Nanobody substitutions at the surface of SdhE

Target, the FAD assembly factor SdhE from Gammaproteobacteria: MSNTPANDGRLRWLLRRGMKELDVLMERYYASRFAQAPVEEKAAFLRLVTLAEDPDIWAWVMGHEAVPAEYEALIEQLRIHR

Starting nanobody (VHH): QVQLQESGGGLVQAGESLRLSCAASGGTSDIVAMGWFRQAPGKEREFVASIIIVLDMSYAMDFVKGRFTISRDNSKNTLYLQMNSLKPEDTAVYYCAAMSESSEGGRIGRYHYWGQGTQVTVSS

Predicted structure:
């Protein structure tokens, strides 16, 4: 079993976007960076996965649209950990 | 189906405190996160703070950081927002919202369930 047992299903649901590319991106970031991230970056990630829309996230990650200031540091990390 | 009912709003003076409550019922075992939003007249509804239950983590937006504290009573499925050092710009209708792992459908953000709101008015 690759995840902690009690929260695995709900944690996977939280990270799942329904767009395969974003699902992989969120899971990789969570697995490799989230625990070590600064508090403000963690907060930005939680805002992103709960409030942001898939097309906006994708456009930000791919550099097709300007990244909102609140997400700049986070989006840079998402690009690195893909 | 999750149902949310806010309470605790009212009229207070600047600098005073207020505690909002949000009671959740129906389908509550699937709730992943609960949070507070607010909407001032003529403005869009804005996120204030949330508890991500699956991670046992909370976070709040910078504009209320240090003044508002979000908490939850797990045994009663009740979310609280303790609002200290209130300012006139905190005047708004405050909404409780929840996201559930069984909810789909592309709602604004992933918060699919909403209460009716409770009015908070802060006079100077």
């Amino acid at each position: 079993m690759s995840n902690t047992p009690a929260n695995d299903g709900r944690l996977r649901w939280l990270l799942r976007r329904g767009m395969k590319e974003l699902d992989v991106l969120m899971e990789r970031y969570y697995a490799s960076r989230f625990a070590q991230a600064p508090v403000e970056e963690k907060a930005a990630f939680l805002r992103l996965v709960t409030l942001a829309e898939d097309p906006d996230i994708w456009a930000w990650v791919m550099g097709h649209e300007a990244v909102p200031a609140e997400y700049e540091a986070l989006i840079e990390q998402l690009r690195i950990h893909r | 189906q999750v149902q949310l009912q806010e309470s605790g709003g009212g009229l207070v003076q600047a600098g005073e405190s207020l505690r909002l409550s949000c009671a959740a019922s129906g389908g509550t075992s699937d709730i992943v996160a609960m949070g507070w939003f607010r909407q001032a007249p003529g403005k869009e509804r804005e996120f204030v703070a949330s508890i991500i239950i699956v991670l046992d983590m909370s976070y709040a937006m910078d504009f209320v950081k240090g003044r508002f504290t979000i908490s939850r009573d797990n045994s009663k499925n009740t979310l609280y927002l303790q609002m200290n050092s209130l300012k006139p710009e905190d005047t708004a209708v405050y909404y409780c919202a929840a996201m559930s792992e069984s909810s789909e459908g592309g709602r604004i953000g992933r918060y699919h369930y909403w209460g009716q709101g409770t009015q908070v008015t802060v006079s100077s």

The site was mostly helical. Binder Val32 in CDR1 lay against target Arg10, Trp13 and Leu14, while CDR2 covered a patch including target Leu11, Phe34, Leu46 and Arg47. CDR3 met target Trp13, Thr50 and Leu51, and binder framework residues Phe37 and Phe47 also touched that leucine. Numbering is sequential along each chain and follows no antibody scheme. All structures and outcomes here were computed rather than measured, so real binding may differ.

The first variant made the binder substitutions p.Ser29Thr, p.Ile31Phe, p.Ile53His and p.Tyr111Asp, and it greatly underperformed the starting design in silico. It could not be placed reliably on the target. Binder Tyr111 had rested on target Leu51, where a charged aspartate would plausibly fit poorly, but the other substitutions, all near target Arg10, may have contributed.

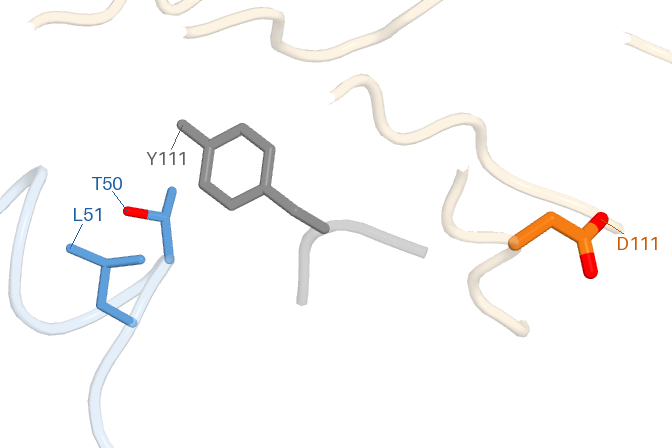
Substitution p.Tyr111Asp overlaid on the earlier pose near target Thr50 and Leu51, with the old side chain gray, the new one orange and target residues blue. The close-ups each come from a single predicted structure, whose polar contacts are dashed; the text follows the consensus of the predictions, so the two can differ.

With p.Met99Phe, p.Ser100Thr, p.Glu101Val and p.Ser103Val, predicted binding was far weaker than for the starting design. No dependable complex emerged. Binder Met99 and Glu101 had both leaned on target Trp13, which the serines only grazed, so a rigid ring and several branched side chains may have distorted this stretch of CDR3.

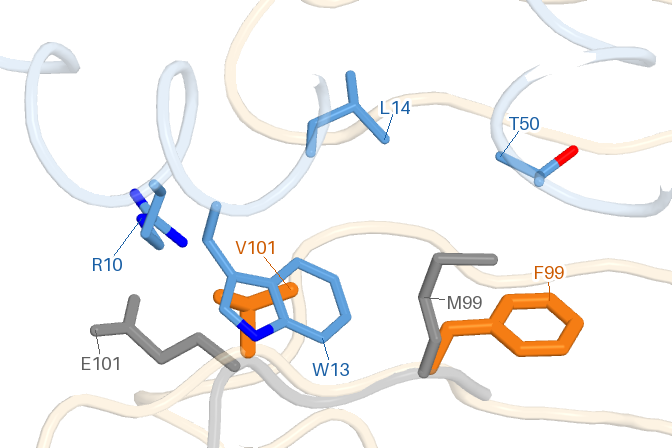
Substitutions p.Met99Phe and p.Glu101Val overlaid on the earlier pose, with target Arg10, Trp13, Leu14 and Thr50.

Combining p.Ile53Gln, p.Met99Val, p.Ser100Val and p.Gly109Ala also fell far below the start in silico, leaving the pose uncertain. Of the replaced residues, only Met99 had made substantial contact, with target Trp13 and Thr50. Valine may have lacked the reach, though its effect was not isolated.

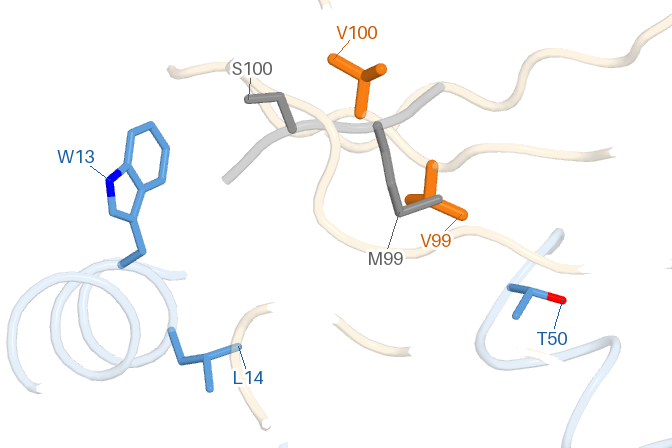
Substitutions p.Met99Val and p.Ser100Val beside target Trp13, Leu14 and Thr50.

The pair p.Ser100Gly and p.Ile108Leu weakened predicted binding. Binder position 100 still only brushed target Trp13, and the new leucine grazed target Leu51. Elsewhere, binder Arg110 lost its packing against target Thr50, suggesting that the substitutions acted indirectly through the shape of CDR3.

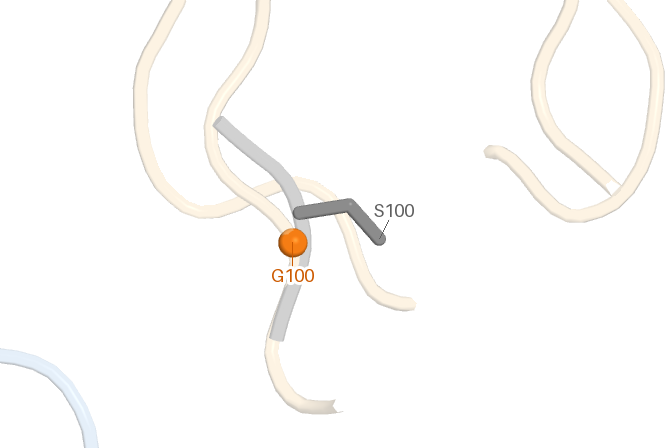
Substitution p.Ser100Gly, with no target residue near enough to draw.

A variant carrying p.Tyr59Phe and p.Arg110Tyr underperformed the start by a wide margin in silico, and its position on the target was unresolved. Binder Arg110 had hydrogen-bonded to the backbone of target Trp13, Leu14, Arg16 and Val49, a network that tyrosine could hardly reproduce. That seemed the likelier cause, although binder Tyr59 also gave up the hydroxyl available for its hydrogen bond to target Thr50.

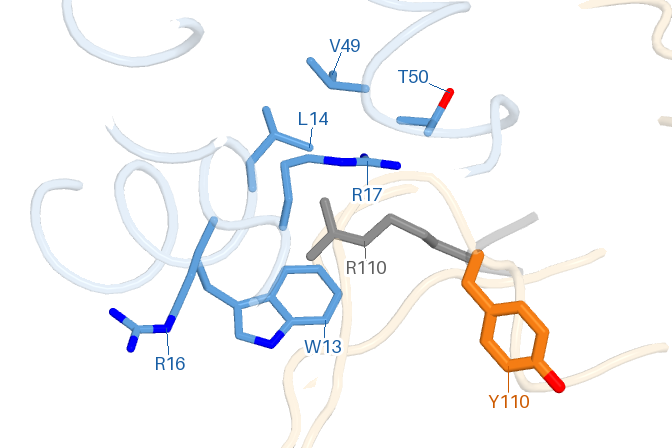
Substitution p.Arg110Tyr overlaid on the earlier pose among target Trp13, Leu14, Arg16, Arg17, Val49 and Thr50.

On its own, p.Val54Asn made predicted binding far weaker, with no trustworthy pose. Binder Val54 had nestled against target Asn7, Arg10 and Leu11. Asparagine is similar in size but polar, so the loss pointed to a need for nonpolar packing here.

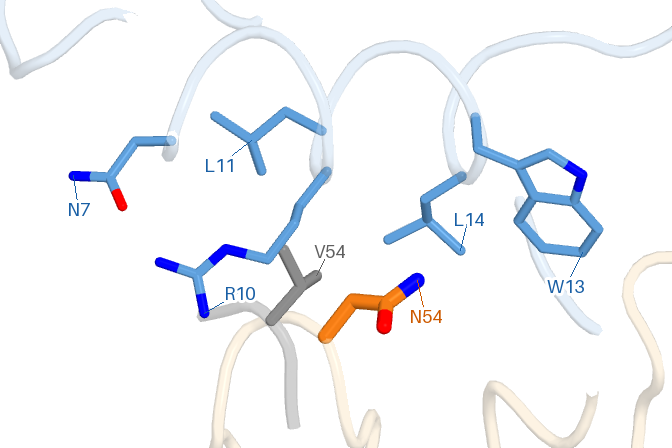
Substitution p.Val54Asn facing target Asn7, Arg10, Leu11, Trp13 and Leu14.

Together, p.Leu55Ile and p.Glu101Pro outperformed the starting design in silico, and both were carried forward in the current lead. Binder Leu55 had touched target Tyr30, whereas isoleucine met target Phe34 and Leu46. Binder Pro101 stayed against target Trp13, without glutamate's backbone hydrogen bond to it or packing on target Arg10. A closer hydrophobic fit, a stiffer CDR3 or both could explain the gain.

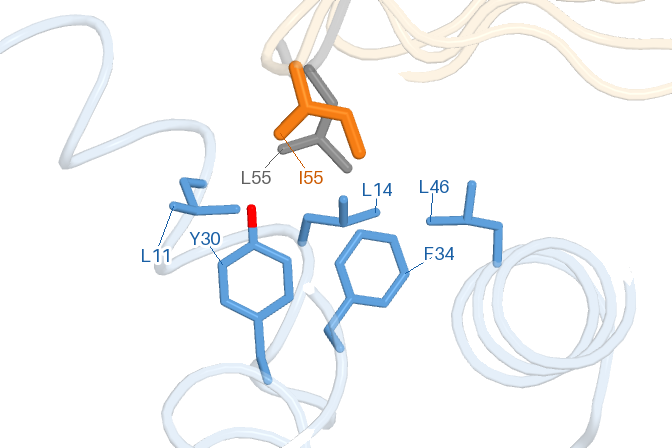
Substitution p.Leu55Ile among target Leu11, Leu14, Tyr30, Phe34 and Leu46.

Adding p.Ser29Asp, p.Val54Leu, p.Ser100Thr and p.Gly109Ile to the current lead sharply weakened predicted binding. The modelled complex was unreliable. Binder Val54 had fitted against target Arg10 and Leu11, and binder Gly109 had skimmed target Thr50, Leu51 and Glu53. Larger side chains might have crowded either spot.

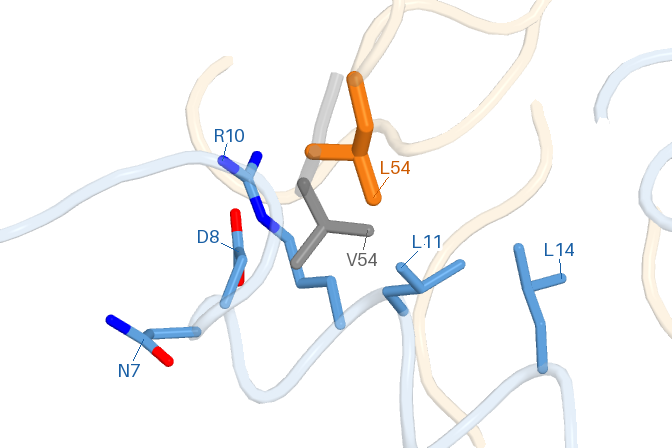
Substitution p.Val54Leu beside target Asn7, Asp8, Arg10, Leu11 and Leu14.

The variant with p.Ile31Leu, p.Met99Asn, p.Ser103Asp and p.Tyr111Phe underperformed the current lead in silico. Binder Leu31 kept the backbone hydrogen bond to target Arg10, Phe111 still covered target Leu51, and Asp103 only grazed target Trp13. Binder Asn99 retained target Trp13 but lost Thr50, and binder Arg110 lost its bond to the backbone of target Val49. The shorter, polar residue at 99 may have loosened this region.

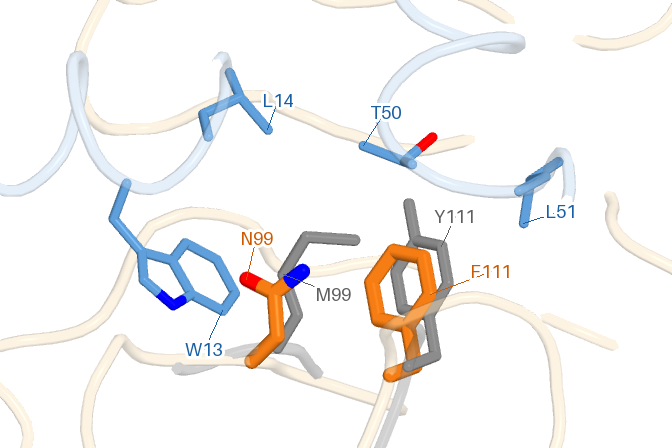
Substitutions p.Met99Asn and p.Tyr111Phe with target Trp13, Leu14, Thr50 and Leu51.

For p.Ser100Asp, p.Ser103Arg, p.Gly109Asn and p.Tyr111Ile, predicted binding was much weaker, and no clear placement was found. Removing the binder's aromatic ring from target Leu51, or the flexible glycine nearby, could have been responsible. The serines had made little or no contact, although new charges there might have altered the loop.

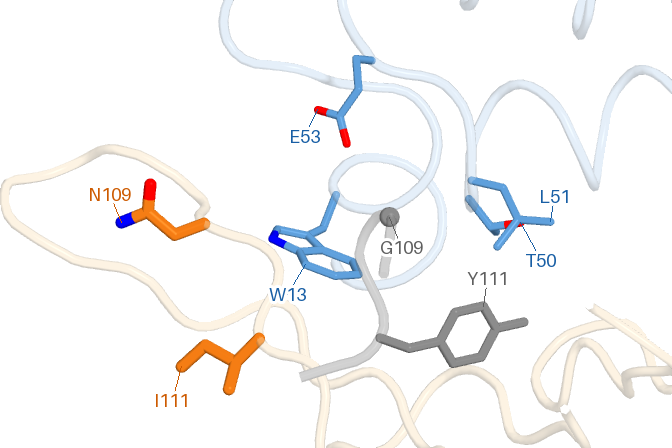
Substitutions p.Tyr111Ile and p.Gly109Asn overlaid on the earlier pose near target Trp13, Thr50, Leu51 and Glu53.

Introducing p.Asp30Glu and p.Tyr59Phe left predicted binding essentially unchanged, and neither was kept. Binder position 30 remained at the fringe of target Arg10, while phenylalanine covered target Ala43, Leu46 and Arg47 just as tyrosine had. The current lead already lacked the tyrosine's hydrogen bond to target Thr50, which may be why the hydroxyl appeared dispensable.

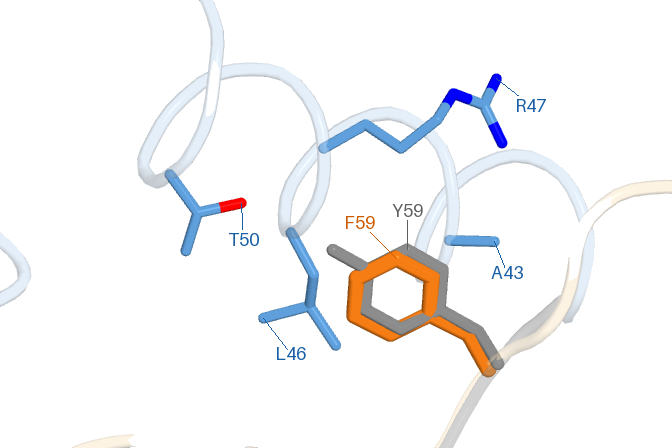
Substitution p.Tyr59Phe against target Ala43, Leu46, Arg47 and Thr50.

With p.Val32Tyr and p.Pro101Val, the nanobody underperformed heavily in silico and could not be positioned with confidence. Binder Val32 had tucked against target Arg10, Trp13 and Leu14, where tyrosine was perhaps too large. Losing the proline's rigidity beside target Trp13 may also have mattered.

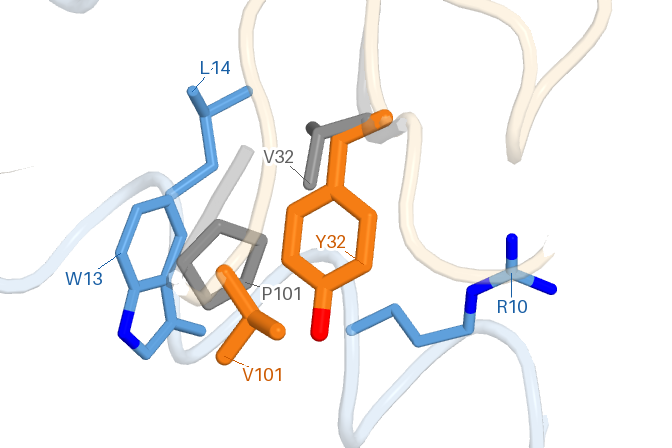
Substitutions p.Val32Tyr and p.Pro101Val near target Arg10, Trp13 and Leu14.

The set p.Met99Asn, p.Ser100Thr, p.Gly109Ile and p.Tyr111Ser gave far weaker predicted binding than the current lead. Its pose was too uncertain to show new contacts. Small polar residues replaced the methionine on target Trp13 and Thr50 and the tyrosine on target Leu51, probably sacrificing packing, though the other substitutions could have added strain.

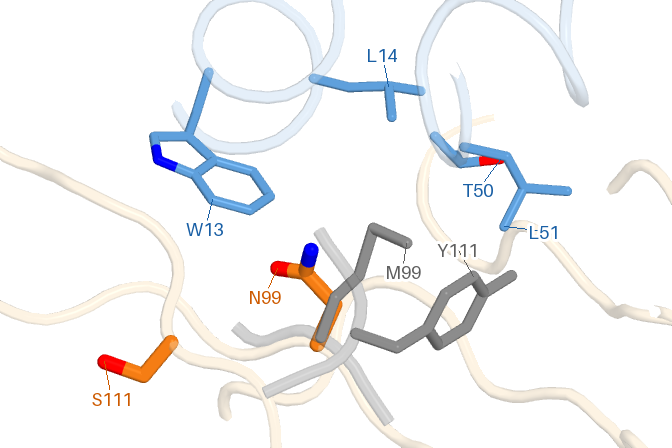
Substitutions p.Met99Asn and p.Tyr111Ser overlaid on the earlier pose, with target Trp13, Leu14, Thr50 and Leu51.

A variant combining p.Ile55Leu, p.Met99Asn, p.Pro101Gln and p.Tyr111Phe underperformed in silico. Binder Leu55 returned to target Tyr30, leaving Phe34 and Leu46, and binder Asn99 again missed target Thr50. The phenylalanine preserved contact with target Leu51. Binder Gln101 gained packing on target Arg10 and a hydrogen bond to its backbone, which apparently did not offset the losses.

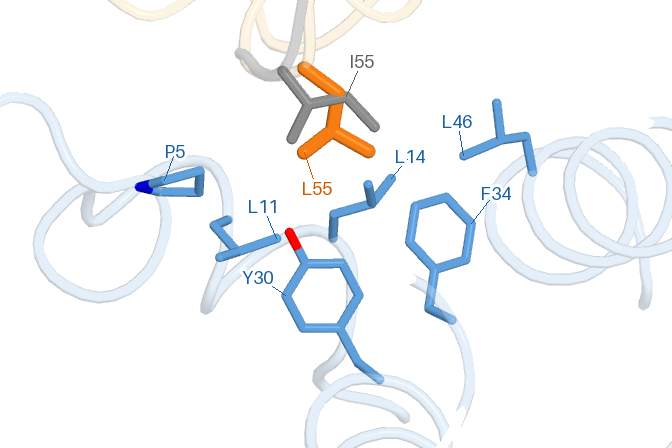
Substitution p.Ile55Leu with target Leu11, Leu14, Tyr30, Phe34 and Leu46 nearby.

The single substitution p.Tyr59Ile strengthened predicted binding and became part of the current lead. Isoleucine touched target Ala43, Leu46 and Arg47, as tyrosine had, so the contacts did not explain the gain. An aromatic ring was evidently unnecessary against this helix.

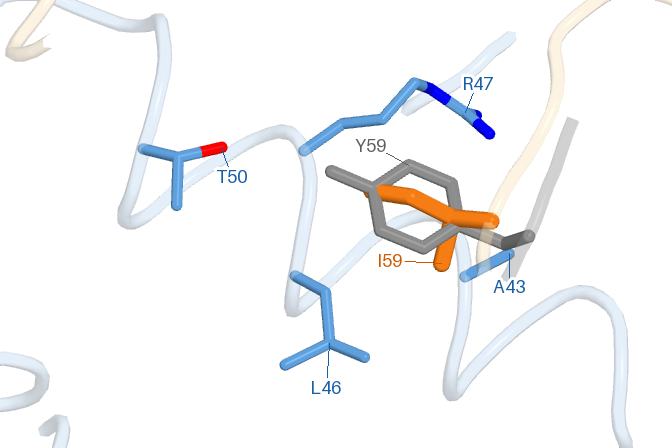
Substitution p.Tyr59Ile beside target Ala43, Leu46, Arg47 and Thr50.

The variant with p.Ile31Trp, p.Met57Phe, p.Ile59Glu and p.His112Lys outperformed the current lead in silico and replaced it. Binder Glu59 gave up target Leu46 but stayed against Ala43 and Arg47, forming a salt bridge with the arginine. Binder Phe57 kept target Lys42 and Leu46 while trading Phe34 for Val39 and Ala43. Binder Trp31 preserved the backbone hydrogen bond to target Arg10, and binder position 112 still made no lasting contact. Charge pairing and broader helix coverage were plausible causes, but no substitution was tested alone.

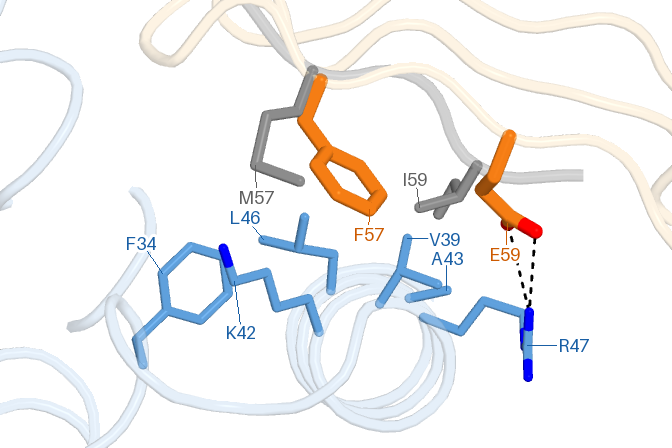
Substitutions p.Met57Phe and p.Ile59Glu along target Phe34, Val39, Lys42, Ala43, Leu46 and Arg47.

That variant was the best overall, with a confidently modelled interface and far stronger predicted binding than the start. It carried p.Ile31Trp, p.Leu55Ile, p.Met57Phe, p.Tyr59Glu, p.Glu101Pro and p.His112Lys.

Final nanobody: QVQLQESGGGLVQAGESLRLSCAASGGTSDWVAMGWFRQAPGKEREFVASIIIVIDFSEAMDFVKGRFTISRDNSKNTLYLQMNSLKPEDTAVYYCAAMSPSSEGGRIGRYKYWGQGTQVTVSS

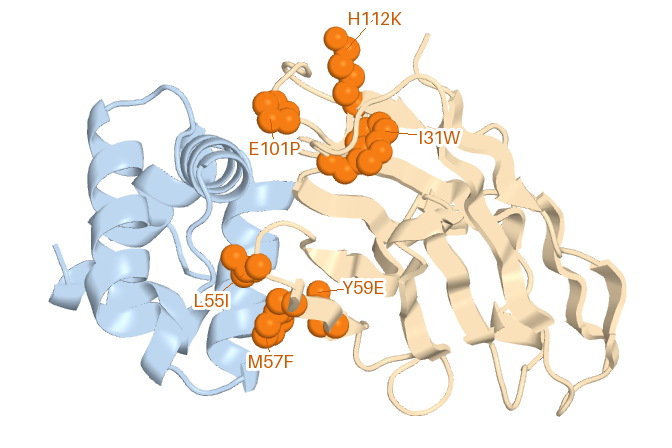
The whole final complex, with the target pale blue, the binder pale orange and side chains that differ from the start as orange spheres.

Against SdhE, the predictions favored a largely hydrophobic interface with a polar anchor. Binder Arg110 supplied that anchor by bonding to the target backbone, despite the like charge of nearby target Arg17. Compact valines at binder positions 32 and 54 suited the helix bearing target Arg10, binder Met99 spanned target Trp13 and Thr50, and binder aromatics at 37, 47 and 111 covered target Leu51. The favored additions, each made alongside other changes, were binder Ile55 on target Phe34 and Leu46, binder Pro101 on target Trp13, and binder Phe57 along the helix from target Val39 to Leu46. Binder position 59 was adaptable, accepting isoleucine or a glutamate paired with target Arg47.

The clearest thing to avoid was polar asparagine at binder position 54. On the less direct evidence of combined substitutions, the predictions also favored avoiding extra bulk at binder positions 32, 54 and 109, nonaromatic residues at 111, and replacement of binder Met99, Ser100 or Arg110.